Designing a minibinder against an Fe-S oxidoreductase

The target was an Fe-S oxidoreductase from an unclassified Sulfuricurvum, or possibly one domain of it.

Target sequence: MQTVIPATATTPKITIDKSRNFFSFEGESFPEDVKAFFDPIMSPIESHLRSLNDSQVTFEFFLTYFNSASTKVFFNLFTLLEDVSEFNLINVDWKFHAEDDTAEEFGREFQEDLSNVNFNFVAI

Starting binder sequence: MEERIRRRLRTSRRWLLFMLDARIEFEDDGGDNGDGSDVRYFRFLIEIEIRLRERLFRLRARLR

The predicted pose of the binder on its target:
């Protein structure tokens, strides 16, 4: 079953497909209450990922801006991905507009802190 | 050519707000004691800030 949380002016479009192990974050993220927005989304994702073994998981990110509070959410998510990558194949598609050097740099900096998560950088 | 640099500077202004927010978050946490993940996150933010400042400096230099 796929759940799609539509984008708003301050929050990204989020796609959650547990049956295909596919998760997507697209747009901009600067909610006023980051915890209230993200906790109900991330907690089920974490529970699902920690239940997996020998599985392939794909995360897709196409973020054109995000504030520091959202960055902490994504940083914690990538830490979780590193944790579960010991027993699973974890792929991250980090998409960015070709002229958005900052978005690309964020993706590469997230990757440098991880050893076993497969990043694919896609300039659009 | 100058229009492309100006567009990149406007995009970078939104990322400057990111830097301000990150500094406010750091000051509020005040070293309130070590969660090891907080230390890794703080280092990550410092690296991003350094890289963003370098990019902004180079973009401004190209306008002069």
């Amino acid at each position: 079953m796929q759940t799609v949380i539509p984008a708003t002016a301050t929050t990204p479009k989020i796609t959650i497909d547990k049956s295909r192990n596919f998760f997507s974050f697209e747009g901009e993220s600067f909610p006023e209450d980051v915890k209230a927005f993200f906790d109900p989304i991330m907690s089920p994702i974490e529970s699902h990922l920690r239940s997996l073994n020998d599985s392939q998981v794909t995360f897709e990110f196409f973020l054109t801006y995000f504030n520091s509070a959202s960055t902490k959410v994504f940083f914690n998510l990538f830490t979780l991905l590193e944790d579960v990558s010991e027993f699973n194949l974890i792929n991250v598609d980090w998409k960015f507009h070709a002229e958005d050097d900052t978005a690309e740099e964020f993706g590469r900096e997230f990757q440098e802190d991880l050893s076993n998560v497969n990043f694919n950088f896609v300039a659009i | 050519m100058e229009e492309r640099i100006r567009r990149r500077l406007r995009t970078s202004r939104r990322w400057l707000l990111f830097m301000l927010d990150a500094r406010i978050e750091f000051e509020d946490d005040g070293g309130d004691n070590g969660d090891g993940s907080d230390v890794r996150y703080f280092r990550f933010l410092i690296e991003i800030e350094i890289r963003l400042r370098e990019r902004l400096f180079r973009l401004r230099a190209r306008l002069r």

Every structure and every change in binding described here came from computation, and none was checked by experiment.

1. The binder mutations R8H and L52N were together computed to be unfavorable, leaving the starting design as the incumbent, the best design so far. Histidine removed most of a positive charge from helix 1, and asparagine replaced a hydrophobic, helix-favoring leucine in helix 2. Neither the starting design nor this variant could be placed reliably on the target, so no contact could explain the result.

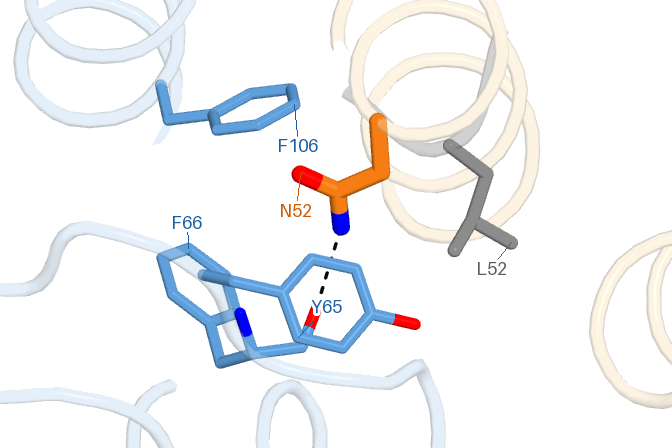
L52N with target Y65, F66 and F106, the old binder laid onto the new pose, showing the old side chain in gray, the new one in orange and target residues in blue. Each close-up shows one of several predicted models, with close polar atoms joined by dashes; the text counts only contacts that most of the models share.

2. Pairing R8Y in helix 1 with F44P in helix 2 was predicted to diminish binding. How the binder sat on the target remained uncertain. Proline lacks the backbone NH that a helix uses for hydrogen bonding, so it may have distorted helix 2, although its effect could not be separated from that of the new tyrosine.

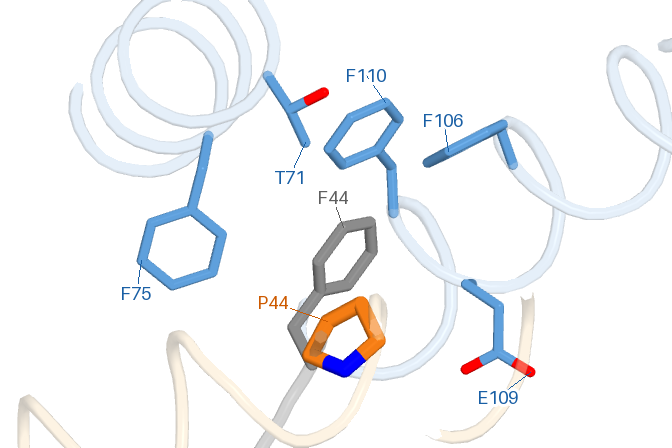
F44P, shown with target T71, F75, F106, E109 and F110.

3. With F18I in helix 1 and R40F, Y41M and L52F in helix 2, the modelled interaction got weaker. Aromatic rings left binder positions 18 and 41 and appeared at 40 and 52, while helix 2 lost a charge and a hydroxyl. This more hydrophobic surface produced no well-defined complex.

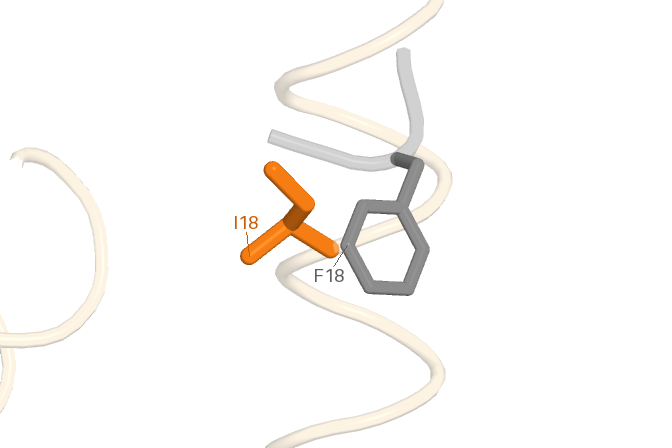
F18I with the old binder laid onto the new pose, where no target residue is near enough to draw.

4. The variant carrying R40E and I48P was inferior by the score. Helix 2 received both a charge reversal and a proline in place of a hydrophobic side chain. A disrupted helix was a plausible cause, but without a dependable binding geometry the reversed charge could not be ruled out.

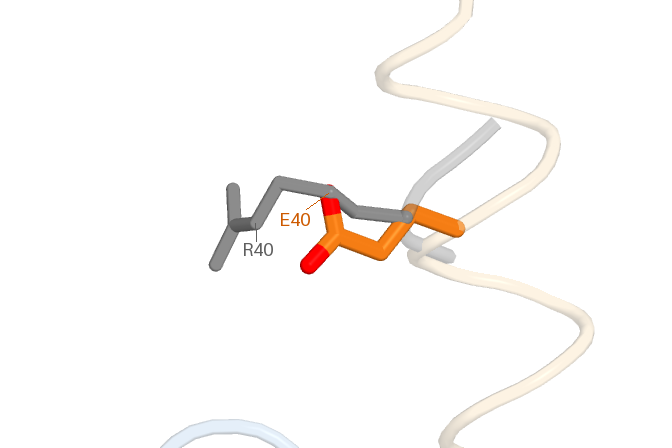
R40E after overlaying the old binder on the new pose, with no target residue within drawing range.

5. F44T and L52Y, both in helix 2, were computed to be unfavorable. Threonine offered much less nonpolar surface than phenylalanine, while tyrosine added a bulky ring with a polar tip. The binder's position again went unresolved, and the starting design was kept.

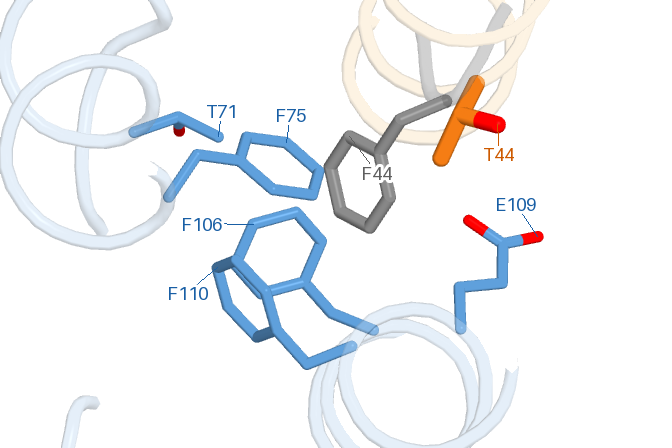
F44T alongside target T71, F75, F106, E109 and F110.

6. Combining R14E with I48S weakened the modelled interaction. The first mutation reversed a charge in helix 1, and the second put a small polar residue in place of a hydrophobic one in helix 2. Either might have been costly, but there were no trustworthy contacts to say which.

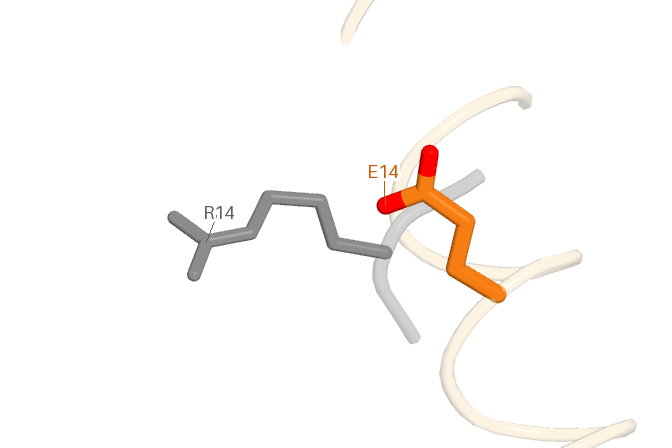
R14E with the old binder superposed on the new pose and no target residue close enough to show.

7. R4K and R40H left predicted binding about the same, and the incumbent stayed. Lysine preserved the positive charge near the start of helix 1, whereas histidine made binder position 40 in helix 2 shorter and largely neutral. A tie between two designs with no settled placement said little about what either position would need in a formed interface.

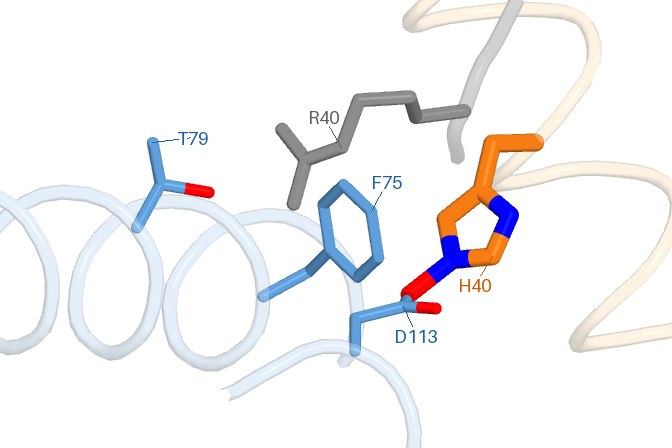
R40H, shown with target F75, T79 and D113.

8. The mutations R14I and R51I were predicted to diminish binding. Each helix traded a long, charged arginine for a branched hydrocarbon incapable of forming salt bridges. The extra hydrophobicity did not settle the binder onto a site, and the structural cause of the decline stayed unknown.

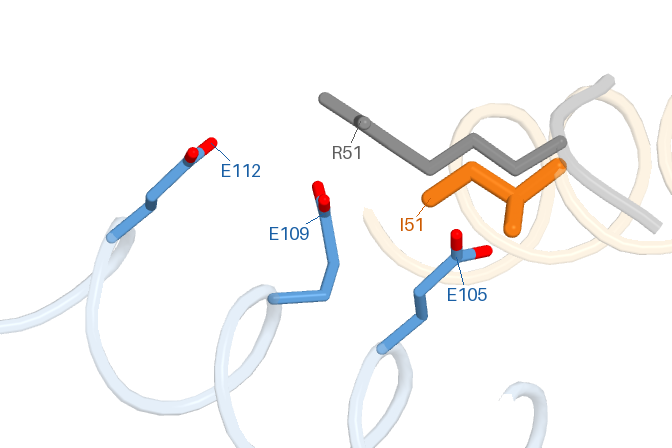
R51I together with target E105, E109 and E112.

9. Y41T with R55L gave a variant inferior to the incumbent by the score. Helix 2 lost an aromatic ring at one position and a positive charge at another. The modelled complex was too uncertain to tie either loss to the target.

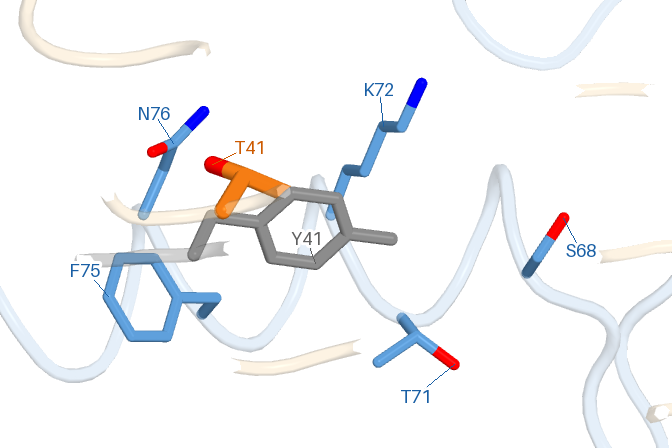
Y41T, shown with target S68, T71, K72, F75 and N76.

10. R40G and E47L were computed to be roughly neutral and were not carried forward. They removed opposite charges from helix 2, preserving the net charge. Glycine tends to loosen a helix and leucine to support one, so compensation was conceivable, but no reliable interface was available to examine.

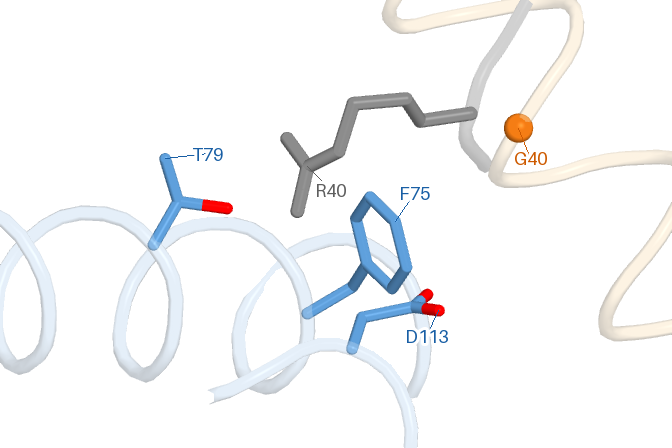
R40G alongside target F75, T79 and D113.

11. When R14W in helix 1 was combined with R40E, F44M and E47L in helix 2, the modelled interaction got weaker. The binder became less positive, gained a large indole ring and exchanged a rigid phenyl group for a flexible chain. Its placement was still ambiguous, and the starting design remained the incumbent.

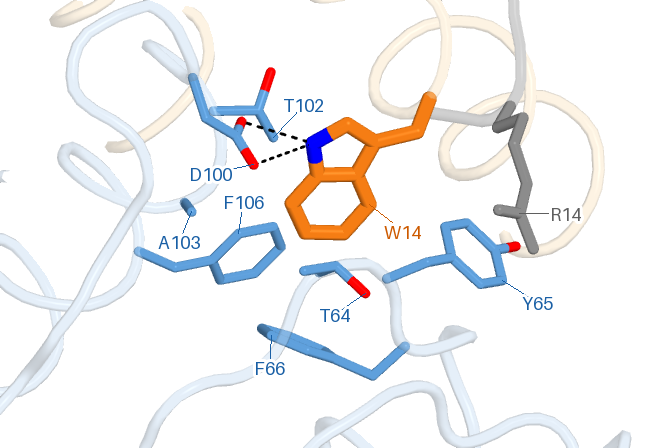
R14W with target T64, Y65, F66, D100, T102, A103 and F106.

12. T11R and R51K were predicted to boost binding, and this variant became the incumbent. For the first time, the binder adopted a well-defined position. In helix 1, R11 lay against target D100 and formed a salt bridge with it, which the short, neutral threonine could not have done. In helix 2, K51 rested on target E105 and made salt bridges with target E109 and E112. Anchoring both helices to acidic residues probably helped orient the binder, though neither mutation was tested alone.

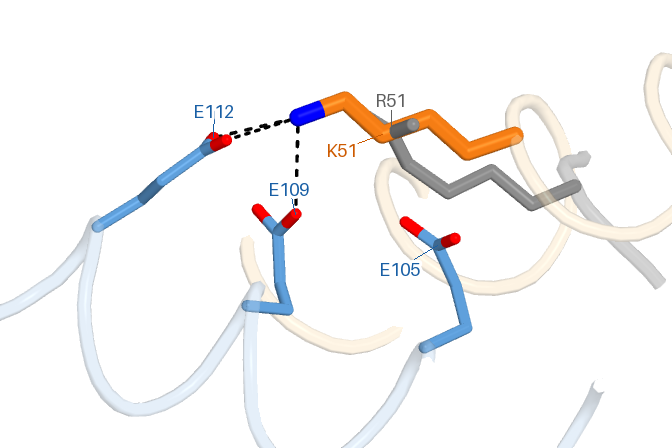
R51K, shown with target E105, E109 and E112.

13. The set M19L, D21F, R40I and L52F was computed to be strongly unfavorable and was discarded. In the incumbent's helix 1, M19 had only grazed target F106, as D21 had target S68. In helix 2, L52 had rested against target T102, while R40 had leaned on target F75, hydrogen-bonded to target T79 and paired with target D113. The variant no longer had a definite placement. Isoleucine could supply neither of the arginine's polar interactions, making R40I a reasonable suspect, but the other three mutations could have shared the blame.

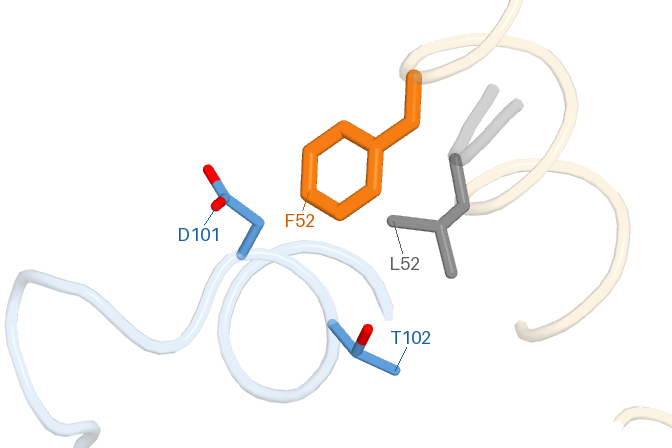
L52F with target D101 and T102, the variant laid onto the earlier design's pose.

14. With S12A, F18V, I48M and R55M, the modelled interaction got much stronger, and all four entered the incumbent. In helix 1, S12 had hydrogen-bonded to target T102, which A12 only brushed. Binder F18 had contacted target N67, S68 and F106; the smaller V18 kept the first two and met target Y65 instead of F106. In helix 2, M48 retained the isoleucine's contacts with target F106 and E109 and also reached target E105. Binder R55 had lain against target D101 and formed salt bridges with target D101, E104 and E105, whereas M55 nestled against D101, T102 and E105 of the target. Elsewhere, binder A22 gained contact with target S68. Binder R8 and K51 stopped packing against target E99 and E105, respectively, and binder Y41 lost its hydrogen bond to the backbone of target S68. A better steric fit may have outweighed the lost polar bonds, since flexible methionines can lie along the carbon portions of acidic side chains. No single mutation could be credited.

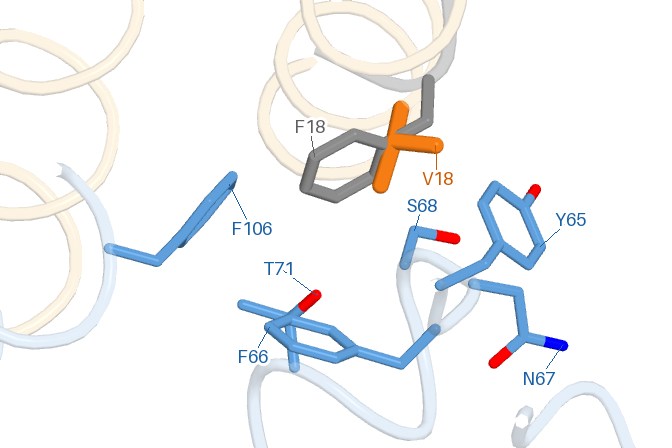
F18V with target Y65, F66, N67, S68, T71 and F106.

15. R11H, R14Y, W15V and F44Y were predicted to diminish binding sharply, so the incumbent stood. In helix 1, R11 had held target D100 through packing and a salt bridge, and had hydrogen-bonded to the backbone of target E99. Binder R14 had rested on target Y65, and binder W15 had covered target Y65, F66, T102 and F106, with a hydrogen bond to T102. In helix 2, F44 had sat among target F75, F106, E109 and F110. The variant could not be positioned with confidence. Histidine probably could not replace the arginine's charge and reach, and a tyrosine hydroxyl may have suited the phenylalanine-rich patch poorly, but the four effects were entangled.

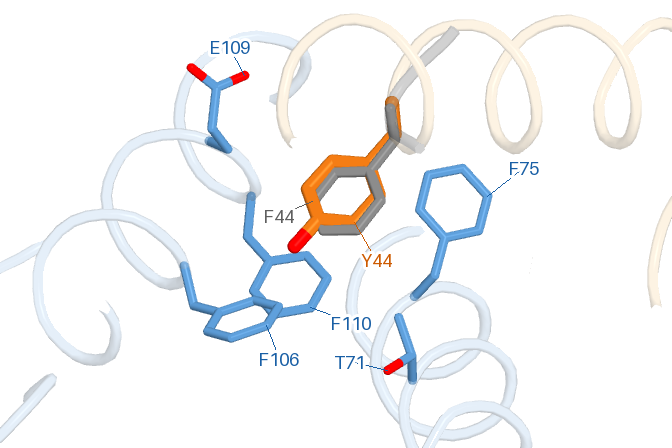
F44Y, shown with target T71, F75, F106, E109 and F110.

16. The variant with R11V, E25H, S37V and M48V was far inferior by the score and was dropped. In helix 1, V11 lost the arginine's salt bridge and hydrogen bond and merely skimmed target D100 and T102. Binder E25 had hydrogen-bonded to target S68, which H25 hardly reached, although binder D21 picked up a hydrogen bond to that serine. In helix 2, position 37 stayed peripheral, brushing target F75 as serine and target F75 and N76 as valine. Binder V48 still met target F106 and E109 but no longer E105. The shorter side chains at 11 and 48 plausibly lacked the reach this acidic surface required.

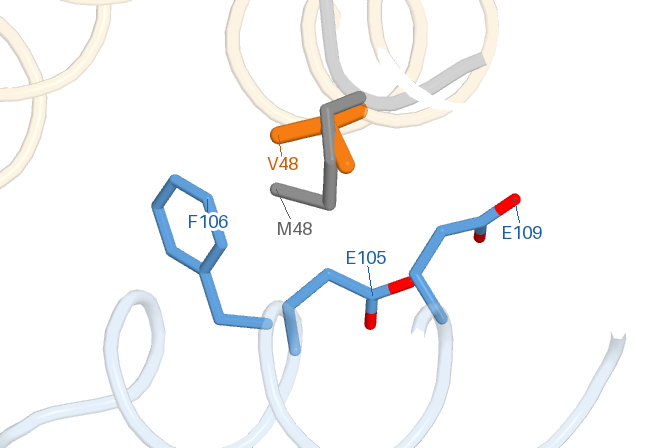
M48V together with target E105, F106 and E109.

17. W15G and D21Q, both in helix 1, were predicted to boost binding greatly, giving a new incumbent. The tryptophan's broad contact with target Y65, F66, T102 and F106, including its hydrogen bond, shrank to a faint touch between G15 and target F106. Binder Q21 settled against target S68, which D21 had only grazed. Meanwhile, the backbone of binder A12 gained a hydrogen bond to target T102, and binder R14 gained one to the backbone of target T64. A close approach of like charges between binder E47 and target E109 disappeared, as did the contact of binder L52 with target T102. Removing the bulky ring may have let helix 1 seat more closely, and removing a negative charge may have suited the acidic target. Variant 15 had also shrunk position 15 and fared badly, but alongside other mutations, so smallness alone was not established as the cause.

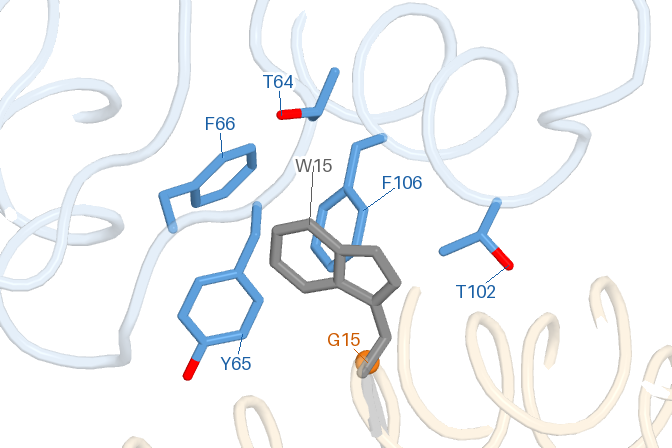
W15G with target T64, Y65, F66, T102 and F106.

Variant 17 was the best design overall, with predicted binding far stronger than that of the start and a confidently modelled interface. It carried T11R, S12A, W15G, F18V, D21Q, I48M, R51K and R55M.

Final binder sequence: MEERIRRRLRRARRGLLVMLQARIEFEDDGGDNGDGSDVRYFRFLIEMEIKLREMLFRLRARLR

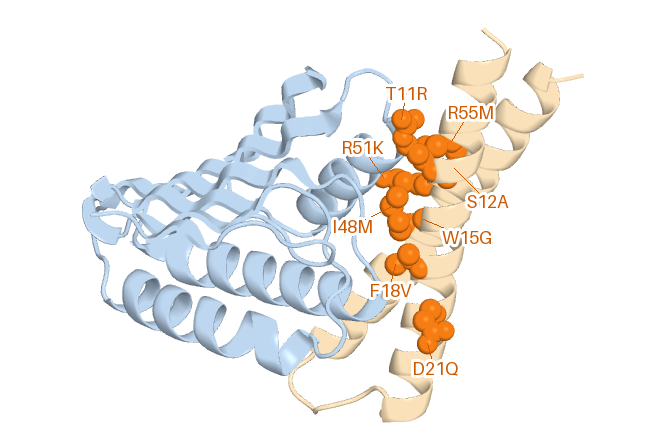
The whole final complex, with the target in pale blue, the binder in pale orange and the side chains that differ from the start as orange spheres.

Against this target, the predictions favored a nonpolar center bordered by long, positively charged side chains. At the center, binder F44 lay among target T71, F75, F106, E109 and F110, flanked by binder M19 on target T71 and F106 and binder Y41 on target K72 and F75. Flexible methionines at binder positions 48 and 55 extended the packing along the target helix from E109 to D101. Around the edge, binder R4 and R7 paired with target E99, binder R8 with target D101, binder R40 with target D113, and binder K51 with target E105 and E109, while binder R11 rested on target D100. Several of these roles were inferred from the final model and were never tested individually.

In the middle of helix 1, the predictions favored compact residues, namely A12, G15, V18 and A22, facing the target's Y65 to S68 stretch, T102 and F106. Longer polar side chains completed that face, with binder R14 reaching target T64 and Y65, and binder Q21 and E25 meeting target S68. They disfavored combinations that put proline in helix 2, replaced binder F44, or took away binder R11 or R40 once the interface had formed. They also cautioned against keeping a residue merely for its many contacts, since binder W15 and R55 both looked well engaged and both were replaced in the variants with the largest predicted gains.